The surface this binder covers is largely helical, a mix of charged side chains and small hydrophobic patches on a bacterial PhoU domain-containing protein. The minibinder itself has 63 residues, with two helices joined by a loop.

Target: MYRLIGSSRNPPAAVSPDSPITPEMMQKVVHTFALVGESIAEATHALLAGDRELAKRVVDQDGLIDNLVNELVDQVETLLVEGPAMSSDARGSLLTLLRVLPEVERNGDLAEHIARRAARGMGAEMSPRSRGLVERMGEVASTIWREATDVIIDGKFEAAGAIEDIDDELDDLHVSLTAELTSGSMPVPVAVELALLARFYERFGDHCVNLARRQIGRDGAD

Starting binder: MDLFAPLESVKEPRENFKARVEDLKEAVEESKKRGAEEGSIQLFEKQIEWYENLIERFFPPDQ

In silico complex, binder last:
Amino acid sequence: MYRLIGSSRNPPAAVSPDSPITPEMMQKVVHTFALVGESIAEATHALLAGDRELAKRVVDQDGLIDNLVNELVDQVETLLVEGPAMSSDARGSLLTLLRVLPEVERNGDLAEHIARRAARGMGAEMSPRSRGLVERMGEVASTIWREATDVIIDGKFEAAGAIEDIDDELDDLHVSLTAELTSGSMPVPVAVELALLARFYERFGDHCVNLARRQIGRDGAD
Amino acid sequence: MDLFAPLESVKEPRENFKARVEDLKEAVEESKKRGAEEGSIQLFEKQIEWYENLIERFFPPDQ
Repeated sequence: MYRLIGSSRNPPAAVSPDSPITPEMMQKVVHTFALVGESIAEATHALLAGDRELAKRVVDQDGLIDNLVNELVDQVETLLVEGPAMSSDARGSLLTLLRVLPEVERNGDLAEHIARRAARGMGAEMSPRSRGLVERMGEVASTIWREATDVIIDGKFEAAGAIEDIDDELDDLHVSLTAELTSGSMPVPVAVELALLARFYERFGDHCVNLARRQIGRDGAD
Repeated sequence: MDLFAPLESVKEPRENFKARVEDLKEAVEESKKRGAEEGSIQLFEKQIEWYENLIERFFPPDQ
């Protein structure tokens, strides 16, 4: 049995002698996860604070996330195709990373979509109740991302149940926001944009669940 | 977005992340001044602690 980031059976170490992932690749993985976590938190803050310049910087950050993901995919594919022979465990770890990286990229894209709305000043149009719900959705999204990251990086498999529980809270917030939007409390164009925004947070949570399941499913299959 | 420069600029990733953490700490202080709830403040502080742990583990000081 092994973790995604290393071929270690038990230790919390991010890199081990058996891992095909170099320290440099591991830094890139951690950097990518950190950027997504920053993007969702800053997009939410920019939206609520009306900070359009911060929002534009978050939009620009998605290009960095995409580049890091593409570089990691290329490096992993090169190791699998042209690299030295490796154990079944090491190969499985690399394959799991290839399945996880698209979920990371999708969450970067969702944070960008939120930031684009913030850059256009959407936050000023929200009702006080909608603002409170969006604030909670952002806080929950940041929390679930940190938990999902810890599952991947540290092999904290017991956190998988917590991730699904946190995602349920996000789904409940999505339902609450939808009810507010259908109450007639705001113009239809504003309600449509907030419904899209709420969907972005909900999908962000879904990708965190998928990411954690890919790590856990790999361990279970072995 | 100099704070998030690609890792090929390897001599500065630690300092870039540390500068970012200081920005988050300032955001927490501003939230406290606005009277944000204690639970909300604790979530921001968990984010900061999480980043600091990642920096120390994966971006050690240059040698």

The complexes are modeled and the binding outcomes are predicted from them, so nothing here is measured. Each step mutates the reference, the best design so far, and only improvements carry forward. Residues belong to the binder unless marked as the target's.

## Step 1: W50V

Trp50 sits in helix 2. The starting binder cannot be placed reliably on the target, so its contacts are unknown. What is the predicted effect of W50V on binding?

Result: Negative. The placement remains uncertain, so contacts cannot explain the drop.

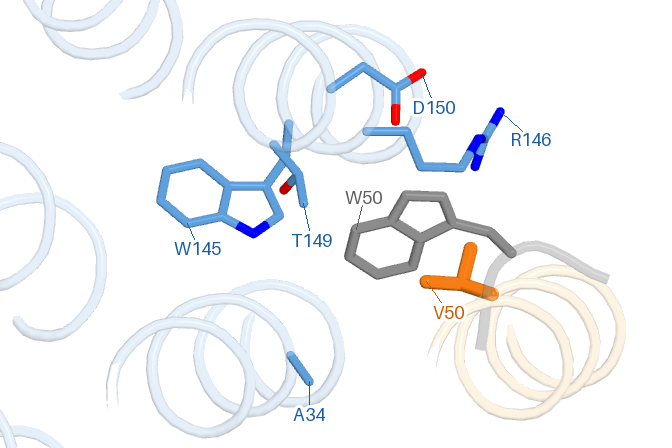
W50V, with the old side chain gray, the new one orange, and target residues including Trp145, Arg146 and Thr149 blue. Only one of the repeated predictions is pictured each time, with dashes for its possible hydrogen bonds; a bond that most other predictions lack is treated as absent in the text.

## Step 2: F44L

Phe44, also in helix 2, likewise has no known partners. Does F44L make a better predicted binder?

Result: Yes, a far better one, and it becomes the reference. The binder now takes a definite position, with Leu44 against target Glu42 and His45. Leucine probably fits where the bulkier, rigid ring keeps the helices from seating.

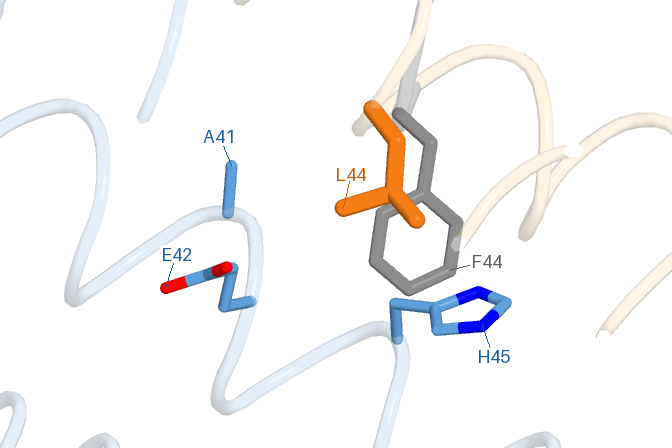
F44L beside target Ala41, Glu42 and His45, with the old binder superimposed on the new pose.

## Step 3: F17Y and R20H

In helix 1, Phe17 rests on target His31 and Ala34, while Arg20 forms salt bridges with target Glu38 and Glu42. Is F17Y with R20H a predicted gain, a loss or neutral?

Result: A loss. Tyr17 keeps only target His31, and His20 hydrogen-bonds to target Glu38 without either salt bridge. Gln47 and Tyr51 also lose hydrogen bonds. Giving up positive charge beside two glutamates is a plausible cost, though either mutation could be responsible.

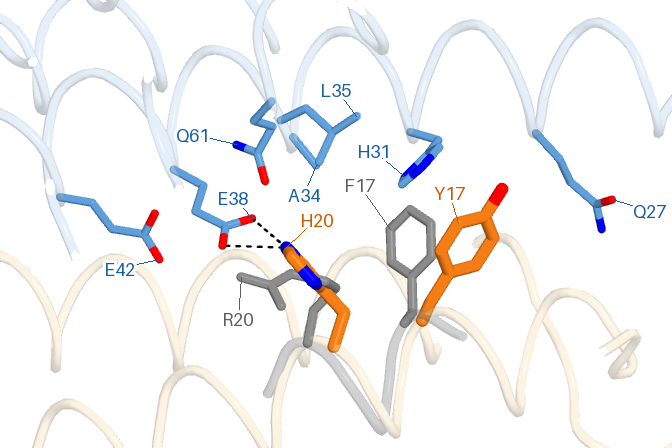
F17Y and R20H with target His31, Ala34, Glu38 and Glu42.

## Step 4: L7F and S31D

Leu7, in the N-terminal loop, has no steady partner; Ser31 in helix 1 hydrogen-bonds to target His45. Is L7F with S31D expected to bind better or worse than the reference?

Result: Worse. Phe7 only grazes target Lys28. Asp31 keeps the hydrogen bond but lies close to target Asp51, which loses its salt bridge to Arg34. Repulsion between the aspartates may contribute, but neither mutation is tested alone.

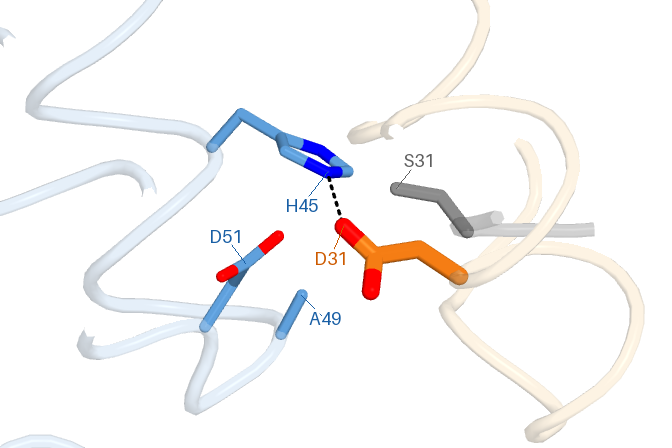
S31D with target His45, Ala49 and Asp51.

## Step 5: L43Y

Leu43 in helix 2 lies against target Thr44 and Glu139. Will L43Y let the modeled binder engage more strongly?

Result: No, less strongly. Tyr43 hydrogen-bonds to target Ser142 but leaves target Thr44, and the binder shifts. Other hydrogen bonds form, while Ser31 and Arg34 lose their links to target His45 and Asp51. The ring may be too large for the original seating.

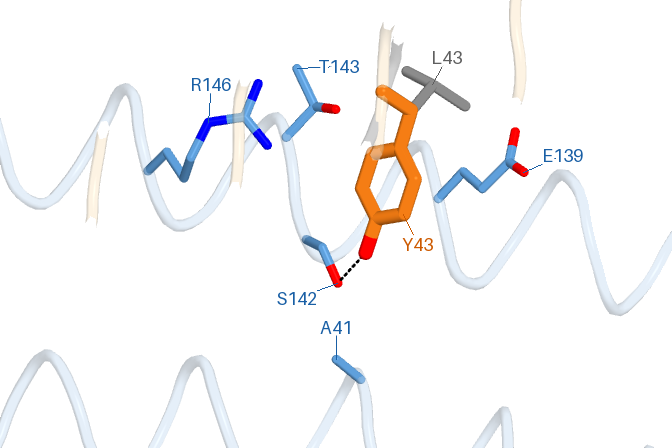
L43Y near target Glu139, Ser142 and Arg146, with the old binder overlaid on the new pose.

## Step 6: V10K and D23F

Neither Val10 nor Asp23, both in helix 1, touches the target consistently. How do V10K and D23F affect predicted binding?

Result: Positively, and both carry forward. Lys10 finds no steady partner, while Phe23 settles against target Leu54 and Arg57. Leu7 reaches target Leu64, and Arg20 gains target Leu35 but loses its bridge to target Glu42. The new aromatic packing is a likely explanation, although a contribution from lysine cannot be excluded.

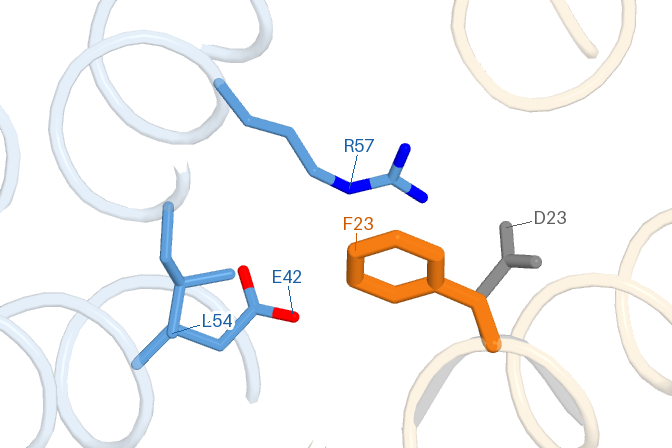
D23F with target Glu42, Leu54 and Arg57.

## Step 7: I41T

Ile41 in helix 2 makes glancing contact with target His45. Does I41T improve predicted binding?

Result: No, it makes it far worse. Thr41 grazes the same histidine, so local contacts do not explain the drop. Elsewhere, Leu7, Phe17 and Glu37 lose target Leu64, Ala34 and Arg131, respectively. Perhaps isoleucine supports the binder's own fold better than a smaller, polar residue.

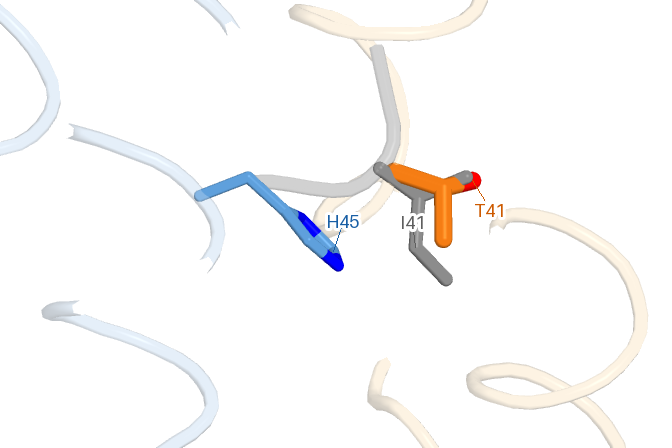
I41T beside target His45.

## Step 8: L7V

Leu7 now rests on target Leu64. Should L7V be labeled a predicted gain, a loss or neutral?

Result: Neutral, so leucine stays. The shorter valine makes no lasting contact, suggesting that this loop interaction is worth little.

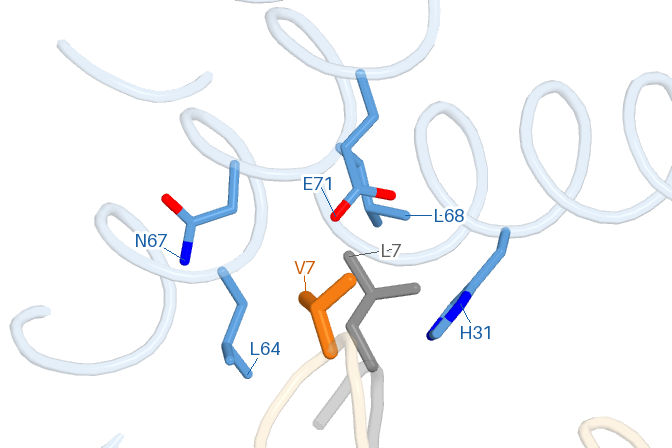
L7V with target His31, Leu64 and Leu68.

## Step 9: A36V

Ala36, in the loop between the helices, brushes target His45 and Ala49. Would A36V be expected to bind better or worse than the reference?

Result: Neither; about the same. Val36 sits against target Ala49, and the nearby binder backbone gains hydrogen bonds to target Glu135. More contacts need not mean stronger predicted binding.

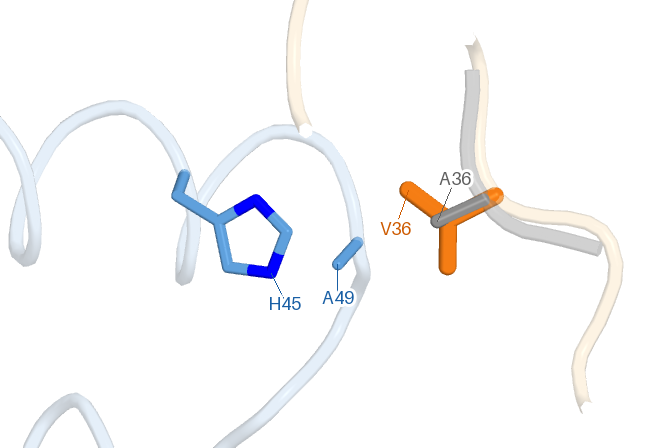
A36V with target His45 and Ala49.

## Step 10: A36Y

A36Y puts an aromatic ring at the same spot, beside target His45 and Ala49. Is the binder predicted to engage more strongly?

Result: No, less strongly. Tyr36 touches target Ala49 as valine does, but Arg34 loses its salt bridge to target Asp51. The loop seems to accept modest bulk, while a large ring may disturb its neighbors.

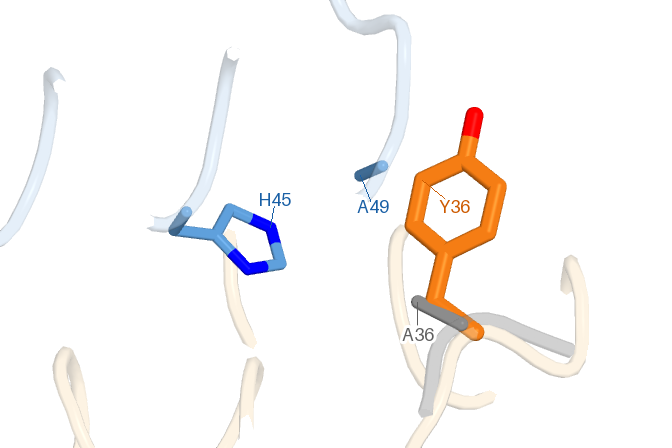
A36Y with target His45 and Ala49.

## Step 11: L7Y and L43E

Leu7 contacts target Leu64, and Leu43 contacts target Thr44 and Glu139. What is the predicted effect of L7Y with L43E?

Result: Strongly negative. Tyr7 only skims target His31. Glu43 gains a hydrogen bond to target Ser142 and a salt bridge to target Arg146, yet the leucine's contacts disappear, as does Trp50's with target Trp145. Burying a charge near target Glu139 may cost more than the new bonds repay, though L7Y could share the blame.

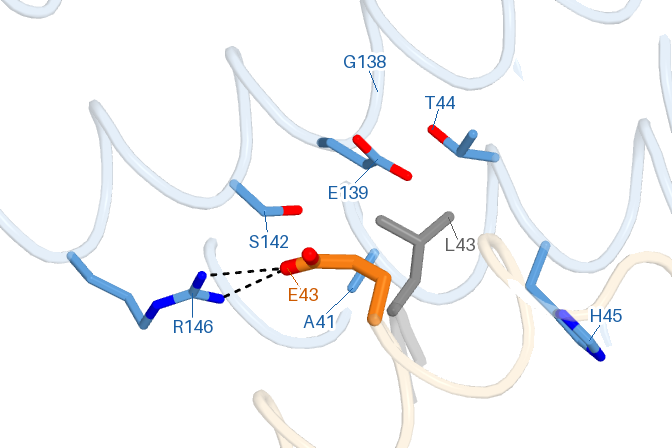
L43E with target Thr44, Glu139, Ser142 and Arg146.

## Step 12: L7M

L7M swaps the leucine on target Leu64 for a more flexible hydrophobic side chain. Does that make a better predicted binder?

Result: No, it is essentially no different. Met7 has no stable partner, again suggesting that this contact is dispensable.

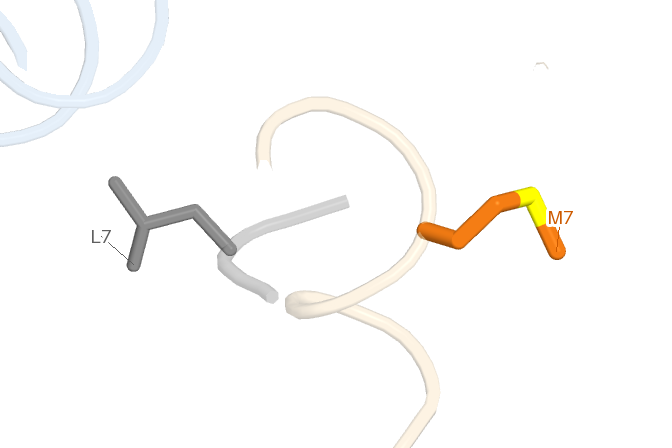
L7M, with the old binder superimposed on the new pose and no target residue near enough to draw.

## Step 13: R20D and Y51V

Arg20 forms a salt bridge with target Glu38, hydrogen-bonds to target Gln61, touches target Leu35 and sits near the like charge of target Arg57. Tyr51 in helix 2 covers target Ala34 and Glu38, hydrogen-bonding to the latter. Is R20D with Y51V a predicted gain, a loss or neutral?

Result: A loss. Asp20 pairs with target Arg57 but brings negative charge close to target Glu38, and Val51 hardly reaches the tyrosine's partners. Both mutations remove a bond to that glutamate, so either could account for the decline.

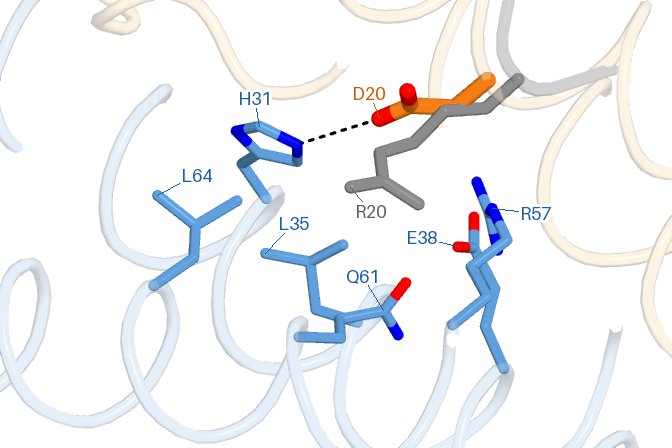
R20D with target Leu35, Glu38, Arg57 and Gln61.

## Step 14: P13Y

Pro13 in helix 1 lightly touches target Gln27. Is P13Y expected to bind better or worse than the reference?

Result: Better, and it becomes the reference. Tyr13 lies against target Gln27 and His31, and Phe4 gains target Asp60, Gln61 and Leu64, although Leu7, Leu54 and Phe58 give up contacts. The ring probably covers surface that proline cannot reach, and removing proline may also steady the helix.

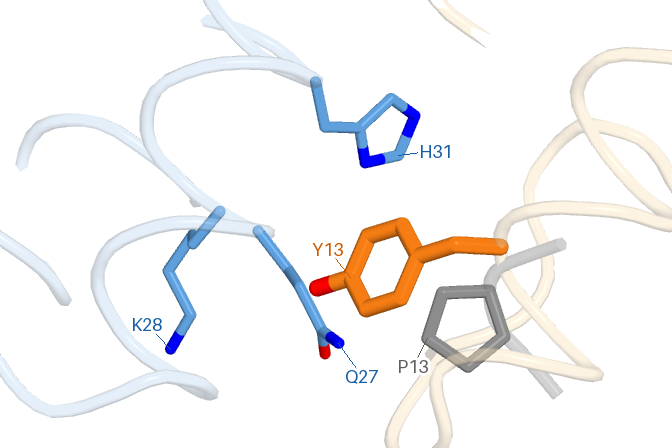
P13Y with target Gln27, Lys28 and His31.

## Step 15: K46H

Lys46 in helix 2 leans on target Glu139 and forms a salt bridge with it. Will K46H strengthen predicted binding?

Result: No, it stays about as strong. His46 just brushes target Glu139 and Arg146, while the Gly39 and Ser40 backbones bond to target Glu135. The lost bridge may be minor, or offset by those bonds.

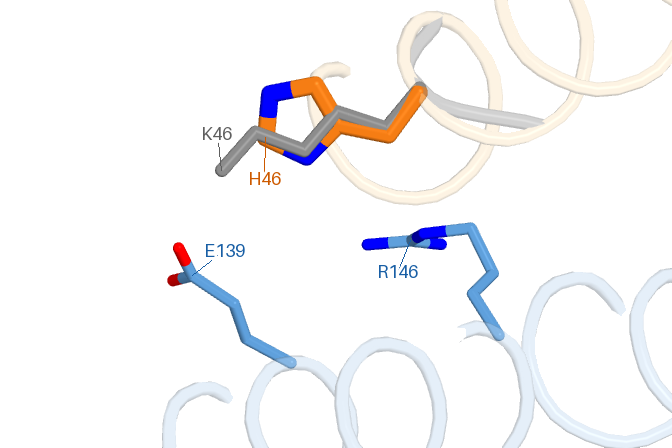
K46H with target Glu139 and Arg146.

## Step 16: E37K and K46R

Glu37, in the connecting loop, pairs with target Arg131 but also lies near the negative target Glu135. Lys46 pairs with target Glu139. What is the predicted effect of E37K with K46R?

Result: Neutral. Both salt bridges go, leaving Lys37 grazing target Glu135 and Arg46 grazing target Glu139 and Arg146. Charge pairs exposed to water often contribute little, which may apply here.

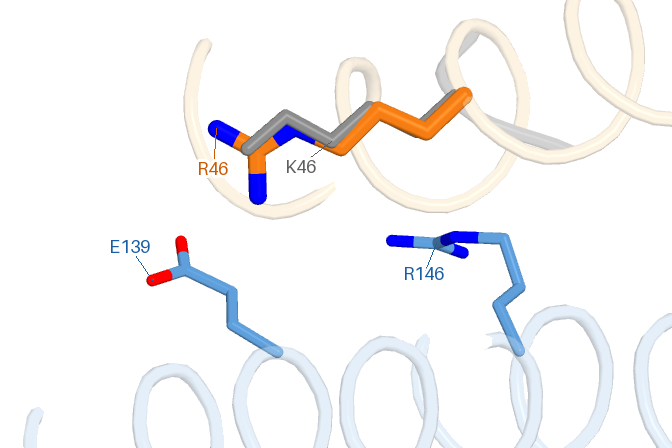
K46R with target Glu139 and Arg146.

## Step 17: F4N and W50M

Phe4, in the N-terminal loop, contacts target Asp60, Gln61 and Leu64. Trp50 spans target Ala34, Trp145, Arg146 and Thr149. Do F4N and W50M make a better predicted binder?

Result: No, about the same, and the reference stands. Asn4 keeps target Leu64, Met50 keeps target Arg146 and Thr149, and Gln47 and Leu54 gain contacts. Methionine may offer reach that valine lacks in step 1, though the backgrounds differ and W50M is not tested alone.

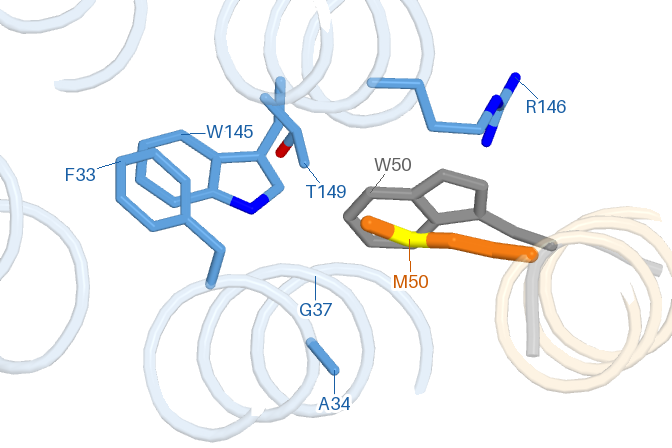
W50M with target Ala34, Trp145, Arg146 and Thr149.

## What the predictions favor

The best design carries V10K, P13Y, D23F and F44L. It is predicted to bind far better than the start, with a confidently modeled interface.

Final binder: MDLFAPLESKKEYRENFKARVEFLKEAVEESKKRGAEEGSIQLLEKQIEWYENLIERFFPPDQ

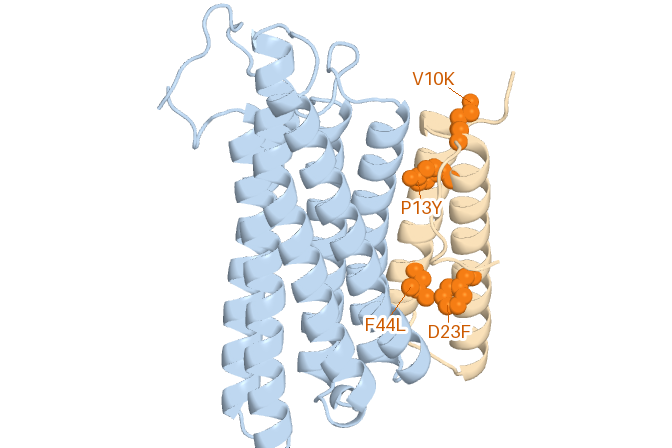
The final complex, with the target pale blue, the binder pale orange, and side chains that differ from the start as orange spheres.

The predictions favor medium-sized aliphatic side chains early in helix 2. Leu44, against target Glu42 and His45, is the clearest case. Leucine also suits position 43, against target Thr44 and Glu139, and Ile41 matters greatly despite scarcely touching the target. Farther along, position 50 appears to want a long hydrophobic side chain.

In helix 1, they favor aromatic rings that extend the covered surface: Tyr13 on target Gln27 and His31, and probably Phe23 on target Leu54 and Arg57. The polar links that seem worth keeping run from Arg20 and Tyr51 to target Glu38, and from Arg34 to target Asp51, though none is tested in isolation. Positions 4, 7, 37 and 46 look more forgiving.

The predictions disfavor large rings at 36, 43 and 44, threonine at 41 and valine at 50. Paired mutations also caution against acidic side chains at 20, 31 and 43, all near acidic target residues. On this surface, a new hydrogen bond or salt bridge does not appear to make up for a poorer fit.